The target is a YopX domain-containing protein from the Parcubacteria group: MSSMIYEDQEKNRTFILVWDGINFTGKPIDLLVEANGQRNLVGKINSKEELEQGREFDYQGQKIFVQHKKVFLFIKELFLSVDGTKISGRSL

The starting binder is a nanobody of 125 residues: QVQLVESGGGVVQTGDSLMLSCTVSGHTSDNMIMGWFRQTPRKQREFVAAIFRSSGTTIYGNSVKGRFTVSRDNAKNMVYLRMNSLKPEDTAVYFCAVVVYIPFPWGLILYNQYWGQGTQVTVSS

Modelled complex:
Amino acid sequence: MSSMIYEDQEKNRTFILVWDGINFTGKPIDLLVEANGQRNLVGKINSKEELEQGREFDYQGQKIFVQHKKVFLFIKELFLSVDGTKISGRSL
Amino acid sequence: QVQLVESGGGVVQTGDSLMLSCTVSGHTSDNMIMGWFRQTPRKQREFVAAIFRSSGTTIYGNSVKGRFTVSRDNAKNMVYLRMNSLKPEDTAVYFCAVVVYIPFPWGLILYNQYWGQGTQVTVSS
């Protein structure tokens, strides 16, 4: 399993996107949140098209937006924002 | 870390050819795209050409397609840009760049990017 970690230091929590590495099985990408030693599922992204268009989730009254967002040419980042504010990702 | 050093820039005439070289040092990876951008004082940085380190697949900007060739030598950790049929509009500082990516079932994810200091190319009329 591969992941990208987004530390939301203002709220003392970490968002985690988890996927099956190089595998093309069509498994969904899980959006998790970790706080106070507990990990909860926020939602799932079920297709390439959803991720490219962007998916928005409601979590504790906040809008969590996730997108495989174009940077230039064919290069994309795995973008995450909370109520419109970008959180930079880090690979593990 | 990856460090990039460009060489081969200079002053040439319209119609000439020139080859730029970039030494890629540090920890290299199969998941690297190596390439060239150029910058003039009055315009935003423009994509020129790129090559995947592993596969050798190439990509060209529209303004240079058919005139420029990007290549690499993985054994020497070198990236090259052969520029043919040069025009005054090609005058710019040329930057070597490396993008490190994470393979992803639905594409590639940008992880890191590195830039050289640039080398000047001037094409006289």
């Amino acid at each position: 399993m591969s992941s990208m970690i987004y530390e939301d230091q203002e709220k003392n929590r970490t968002f985690i996107l988890v996927w099956d590495g190089i595998n093309f099985t069509g498994k969904p990408i899980d959006l998790l949140v970790e706080a106070n030693g507990q990990r909860n599922l926020v939602g799932k992204i079920n297709s390439k098209e959803e991720l490219e268009q962007g998916r928005e989730f409601d979590y504790q009254g906040q809008k969590i937006f996730v997108q495989h967002k174009k940077v230039f040419l064919f290069i994309k980042e795995l973008f995450l924002s909370v109520d419109g504010t970008k959180i930079s990702g880090r690979s593990l | 870390q990856v460090q990039l050093v460009e060489s081969g820039g200079g002053v040439v005439q319209t119609g000439d050819s020139l080859m730029l070289s970039c030494t890629v040092s540090g920890h290299t990876s199969d998941n690297m795209i190596m390439g060239w951008f150029r910058q003039t004082p009055r315009k935003q940085r423009e994509f020129v050409a790129a090559i995947f380190r592993s596969s050798g697949t190439t990509i060209y900007g529209n303004s240079v397609k058919g005139r420029f060739t990007v290549s690499r030598d993985n054994a020497k950790n070198m990236v090259y840009l052969r520029m043919n049929s040069l025009k005054p509009e090609d005058t710019a500082v040329y930057f070597c760049a490396v993008v490190v990516y994470i393979p992803f079932p639905w594409g590639l994810i940008l992880y890191n990017q590195y830039w050289g200091q640039g080398t000047q190319v001037t094409v006289s009329s």

The site combines strands, loops and a little helix. The binder's CDR3 lies across a largely hydrophobic patch formed by target W19, F24, I29, L51, H68 and L78, and pairs its backbone with target K76. Nearby, the target's F72, L73 and F74 meet the binder's framework, CDR1 and CDR2. Numbering is sequential along each chain and follows no antibody scheme. All structures and outcomes here are computed, not measured, and real binding may differ.

The first mutant is Y111L, in CDR3, where the tyrosine rests against target S91. Checked in silico, it looks like an upgrade and becomes the parent sequence. Leucine keeps the S91 contact, which suggests that the ring and hydroxyl are dispensable, though the contacts do not explain the gain.

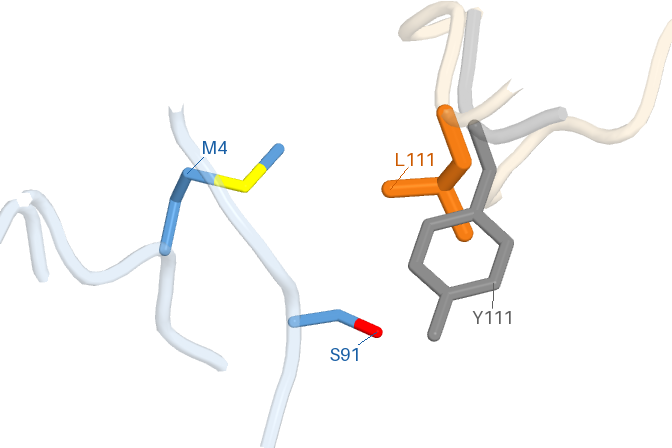
Y111L beside target M4 and S91, with the old side chain gray, the new one orange and target residues blue. Each close-up shows one of several predicted models, with close polar atoms joined by dashes; the text goes by what most predictions agree on, which may be fewer bonds.

In F52Y/I109L, the original CDR2 phenylalanine touches target F74, and the CDR3 isoleucine touches target W19 and L78. All told, this mutant is predicted to bind far more weakly. No reliable pose emerges. An added hydroxyl or a shifted branch may fit poorly against these hydrophobic partners, but the two swaps cannot be separated.

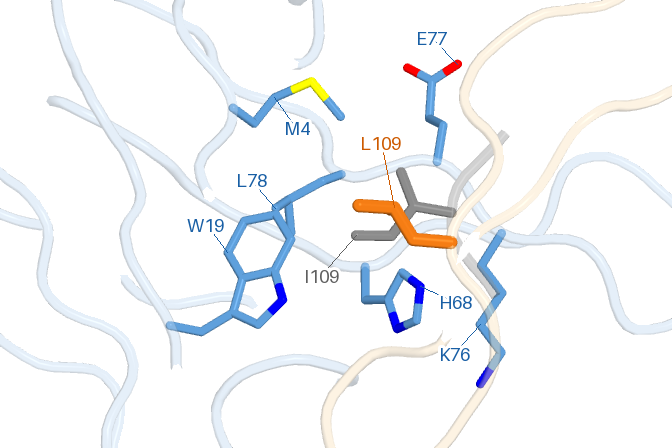
I109L among target W19, H68, K76, E77 and L78.

I102Y/W106D replaces an isoleucine that grazes target M4 and W19, and a tryptophan lying against target I29, S47, K48 and L51. Should the binder carry both, its predicted affinity falls sharply. The pose shifts, with Y102 hydrogen bonding to the target backbone at D20 and G21. D106 still meets K48 but gives up the hydrophobic partners and approaches target E52. Lost burial and like-charge repulsion plausibly outweigh the new bonds.

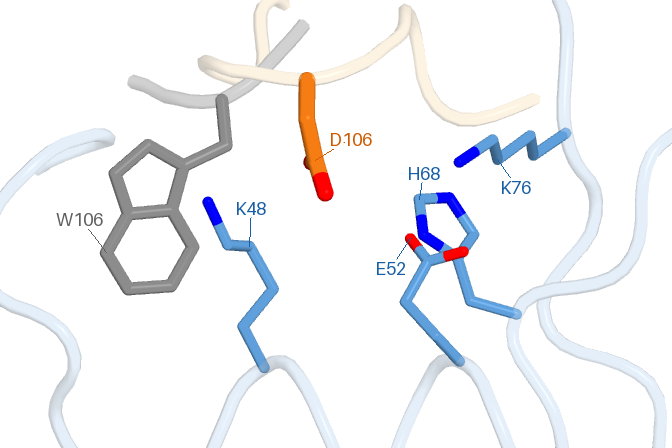
W106D with target K48, E52, H68 and K76, the old binder laid onto the new pose.

L108M alters a CDR3 residue that hydrogen bonds to target H68 through its backbone. The swap seems to hurt modelled binding. Methionine keeps that bond and adds a contact with target F74, so its flexibility may cost more than the extra contact returns.

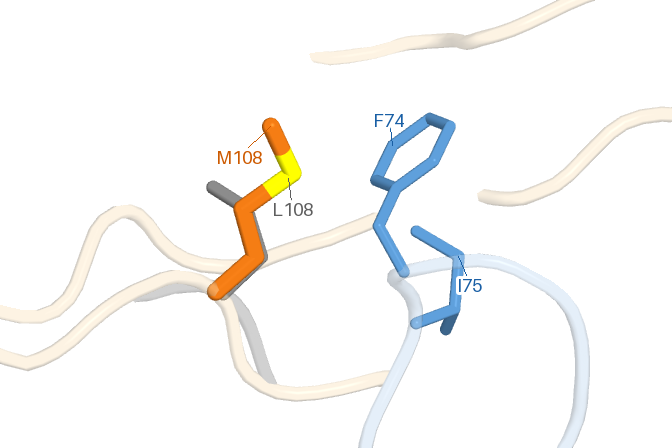
L108M near target F74 and I75.

F52R exchanges the CDR2 ring that touches target F74 for a positive side chain. In silico, it looks like a large downgrade. Arginine finds no lasting partner on the target, and a charge is probably ill suited to this aromatic neighborhood.

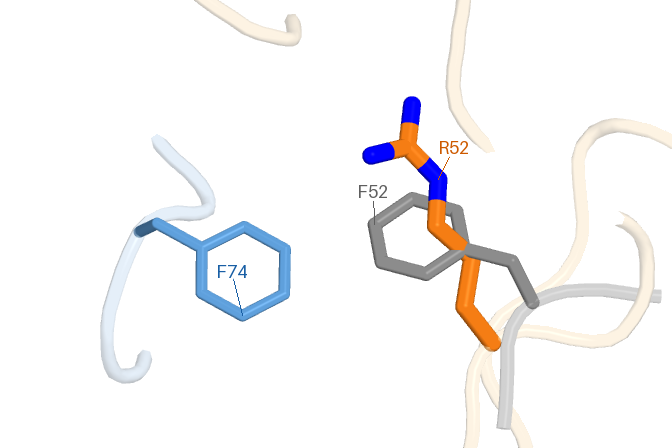
F52R beside target F74.

V99M/W106M changes a CDR3 valine touching target F72 and I75, together with the tryptophan that spans target I29 to L51. Overall, the mutant is expected to bind much more weakly. Its placement on the target is uncertain. Methionine may be a poor substitute for a broad, rigid ring, although lengthening residue 99 could also be responsible.

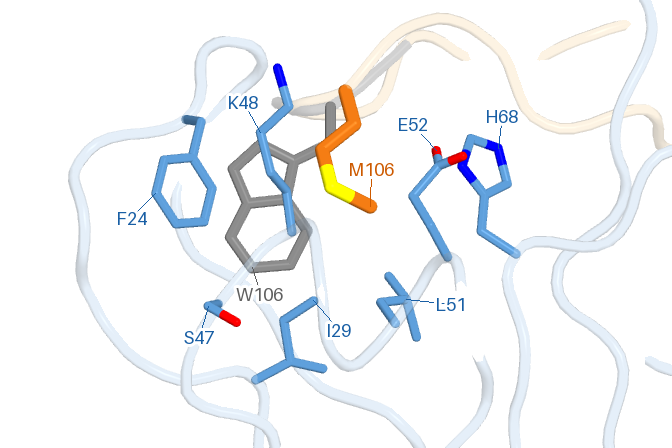
W106M among target F24, I29, S47, K48, L51, E52 and H68.

P103K replaces a CDR3 proline that only brushes target W19. With this swap, predicted affinity rises, and the lysine is carried forward. It makes no consistent target contact, so the benefit may come from freeing the loop backbone or exposing a more polar group to water.

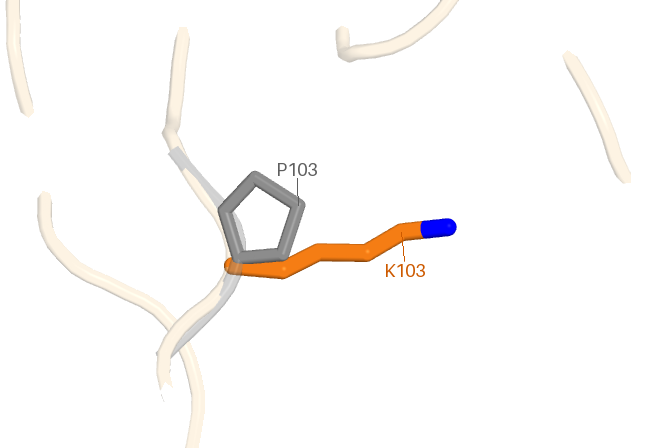
P103K, with no target residue close enough to be drawn.

F104H/L108M combines methionine at the residue bonded to target H68 with a swap of the phenylalanine nestled among target W19, I29, L51 and H68. The pair seems to hurt modelled binding badly. No dependable pose is found. Because L108M alone was less damaging in an earlier parent, suspicion falls on placing a polar histidine in this greasy cluster.

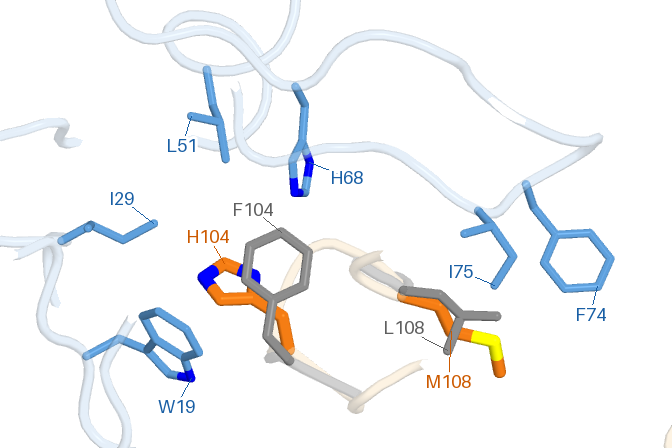
F104H and L108M with target W19, I29, L51, H68, F74 and I75.

L110M concerns the leucine that touches target V71, I75 and E77 and pairs its backbone with K76. The computational check suggests a downgrade. The backbone pairing survives, but residue 110 leaves E77, which binder I109 now touches, and binder W106 loses target N46. A more flexible side chain may seat the loop less precisely.

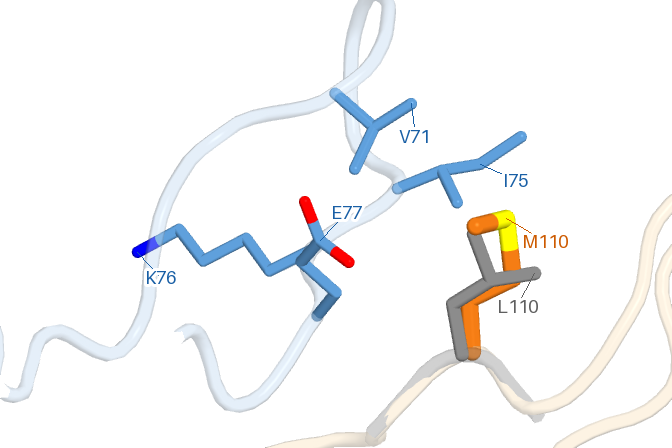
L110M beside target V71, I75, K76 and E77.

W106Y/I109A shrinks both the tryptophan against target I29, N46, S47, K48 and L51 and the isoleucine against target W19 and L78. Taken together, the swaps are predicted to strengthen binding, and both enter the parent sequence. Y106 keeps most of the ring contacts and hydrogen bonds to the backbone of target S47, while A109 touches target E77 and L78. Binder F104 now reaches target L78, and binder P105 reaches target I29. The loop appears to settle more closely, though neither swap can take sole credit.

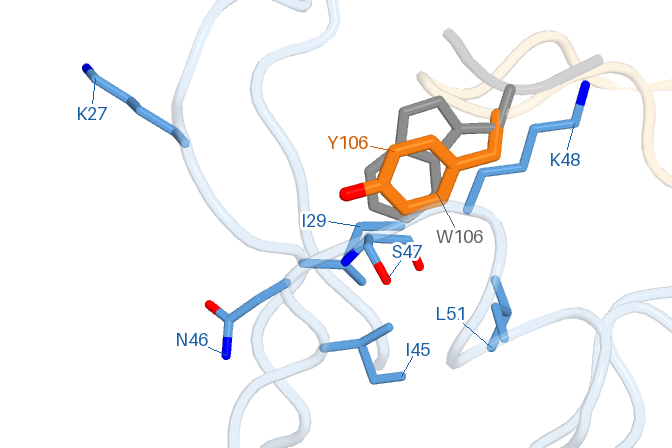
W106Y among target K27, I29, N46, S47, K48 and L51.

A109V enlarges that alanine beside target E77 and L78. Should the binder carry it, affinity is expected to drop steeply. Valine adds a contact with target H68, but binder P105 and Y106 both lose target I29. With tyrosine at 106, extra bulk here seems to prop the loop away from the patch.

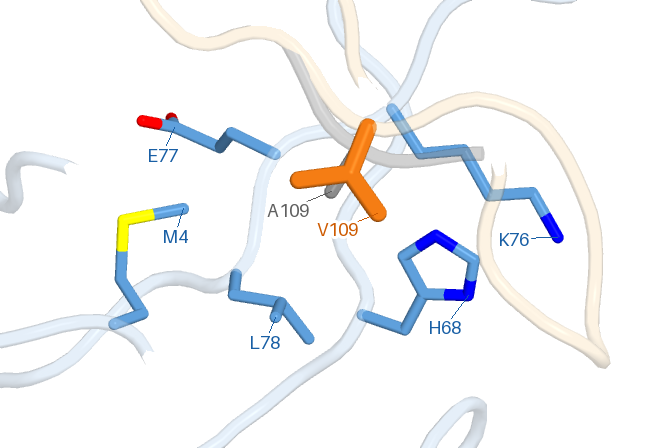
A109V with target M4, H68, K76, E77 and L78.

L108I/L110F swaps the leucine whose backbone bonds to target H68 and the one lying on target V71, I75 and E77. The change seems to help predicted binding, and both swaps are kept. The backbone bonds to H68 and K76 persist, and F110 covers I75 and E77. New hydrogen bonds join binder K103's backbone to target W19 and binder Y106 to the backbone of target N46. A β-branched residue and a rigid ring may together steady the extended loop.

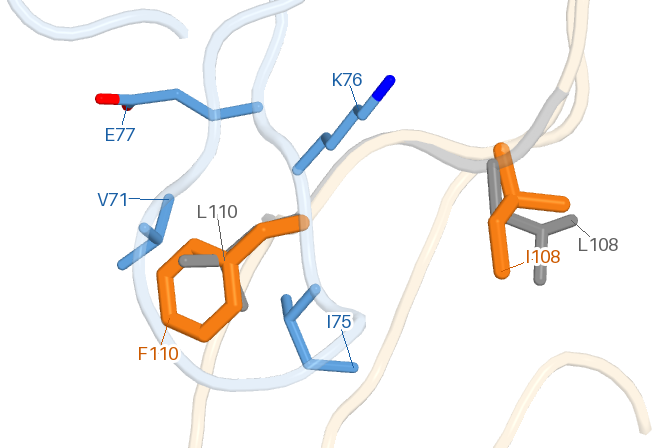
L108I and L110F near target V71, I75, K76 and E77.

I108Q puts a polar side chain on the residue whose backbone holds target H68. Checked in silico, it looks like a step down. That bond remains, but the one from binder K103 to target W19 disappears. As with methionine, a long, flexible side chain here may support the loop's shape less well.

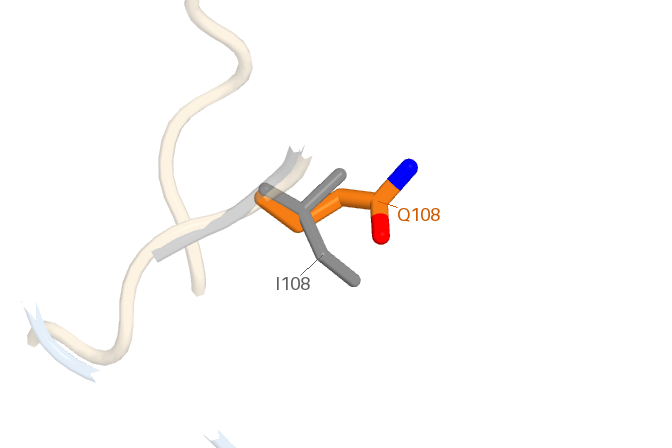
I108Q, with no target residue within drawing range.

F104L/Y106F alters the ring set among target W19, I29, L51, H68 and L78, and the tyrosine that bonds to the target backbone at K27, N46 and S47. All told, the mutant is predicted to bind far more weakly. The model cannot place it with confidence. Phenylalanine lacks the hydroxyl for side-chain hydrogen bonds and leucine fills less space, so two anchors probably loosen at once.

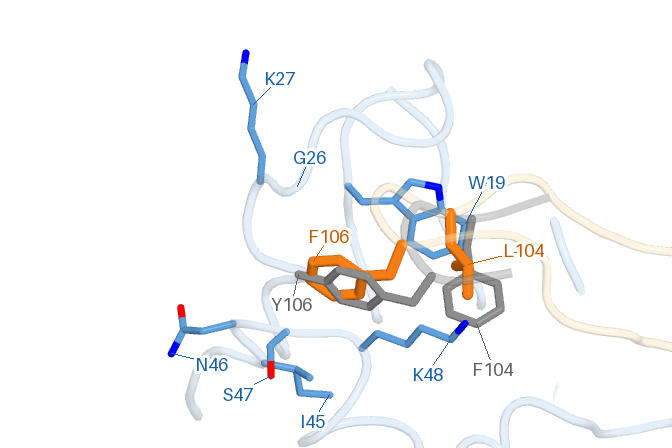
F104L and Y106F with target W19, K27, N46, S47 and K48.

I33Q/F110R replaces a CDR1 isoleucine touching target F74 and the phenylalanine over target I75 and E77. With both swaps, expected affinity falls a long way. Q33 only skims F74 and I75. R110 forms a salt bridge with E77 but also nears the like charge of target K86, and the loop's bonds to target W19 and N46 vanish. The salt bridge apparently cannot offset these losses.

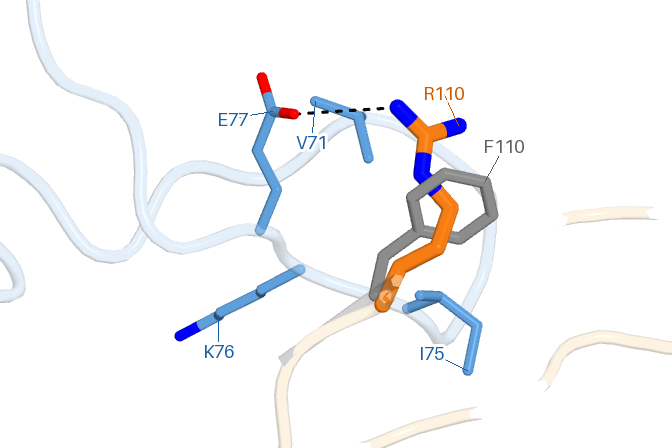
F110R beside target V71, I75, K76 and E77.

I102L/L111G changes residues that lie against target W19 and against target M4 and S91, respectively. The pair seems to do serious harm to modelled binding. No trustworthy pose results. Glycine removes a side chain and loosens the backbone, a plausible cause, though the reshaped residue 102 may contribute.

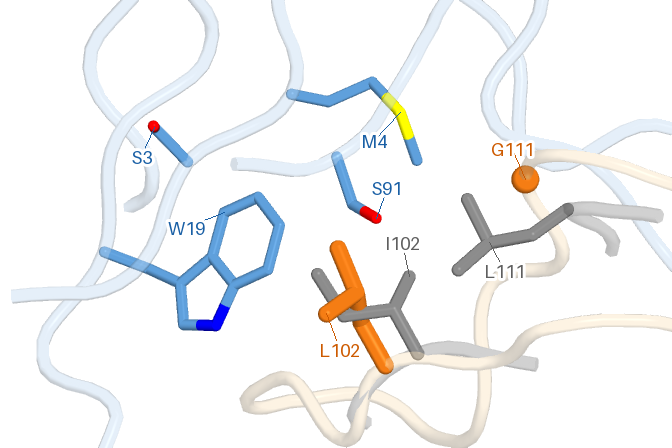
I102L and L111G near target S3, M4, W19 and S91.

P105L/F110K exchanges the proline against target W19, F24 and I29 and the ring over target I75 and E77. In silico, this looks like a major downgrade. L105 additionally reaches target I22 and N23, and K110 keeps the K76 pairing without making a salt bridge. However, binder K103 loses target W19 and F24, and binder Y106 loses target I29. Removing proline's constraint or putting a charge beside I75 could each unsettle the loop.

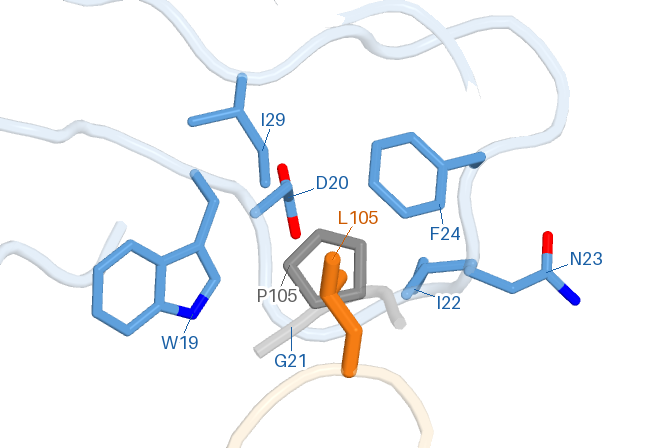
P105L among target W19, I22, N23, F24 and I29.

Y106D removes the ring that touches target I29, S47 and K48, along with its hydrogen-bonding hydroxyl. On the whole, binding is predicted to be much weaker. The pose is no longer well defined. Aspartate is likely too short to bridge these partners and brings negative charge toward target E52.

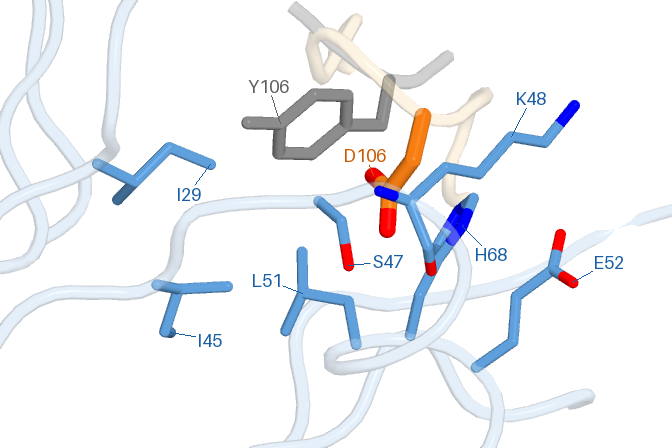
Y106D laid onto the parent's pose, with target I29, S47, K48, L51 and E52.

F104L/L111I changes the phenylalanine in the target's W19 cluster and the leucine touching target M4 and S91. Should the binder carry the pair, its predicted affinity falls. L104 retains W19, H68 and L78 but misses I29 and L51, and I111 merely grazes S91. Both side chains seem to fall short. The milder loss hints that Y106F contributed much of the damage in F104L/Y106F.

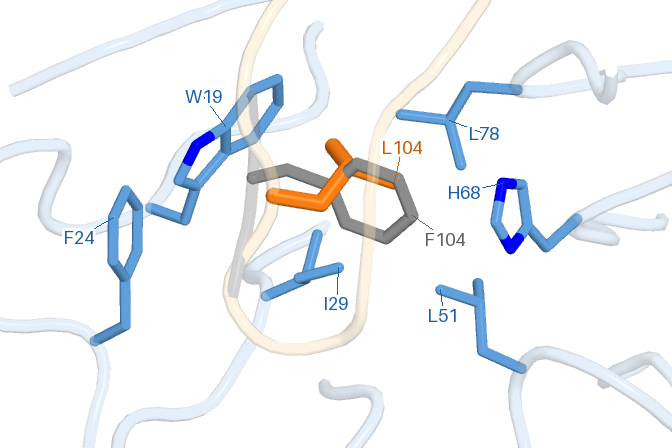
F104L among target W19, F24, I29, L51, H68 and L78.

The best design carries P103K/W106Y/L108I/I109A/L110F/L111L, where position 111 holds the leucine from Y111L. It has a confidently modelled interface and is predicted to bind far better than the start: QVQLVESGGGVVQTGDSLMLSCTVSGHTSDNMIMGWFRQTPRKQREFVAAIFRSSGTTIYGNSVKGRFTVSRDNAKNMVYLRMNSLKPEDTAVYFCAVVVYIKFPYGIAFLNQYWGQGTQVTVSS

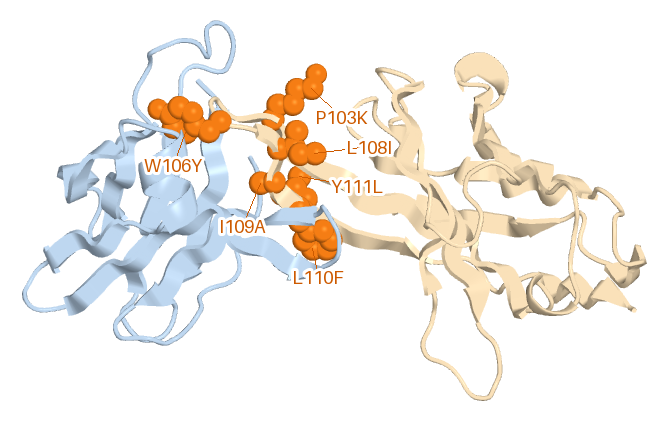
The final complex, with the target pale blue, the binder pale orange and the side chains that differ from the start as orange spheres.

Against this target, the predictions favor a CDR3 that combines aromatic packing with hydrogen bonds involving the backbone. Binder position 104 suits phenylalanine, which spans target W19, I29, L51, H68 and L78, with P105 beside it. Position 106 suits tyrosine, which covers target I29 and bonds to the backbone at K27, N46 and S47, accompanied by a small alanine at 109. Binder I108 and F110 hold backbone bonds to target H68 and K76, L111 meets target M4 and S91, and lysine is preferred to proline at 103. Hydrophobic residues at binder positions 33, 37, 47, 52 and 59 are best kept around target L73 and F74.

The predictions disfavor aspartate at 106, arginine at 52, added bulk at 109 alongside Y106, and long, flexible side chains at 108 and 110. On evidence from paired swaps only, they also discourage a smaller or more polar residue at 104 and a positive charge at 110. An extra contact tends not to pay when the rest of the loop loses its fit.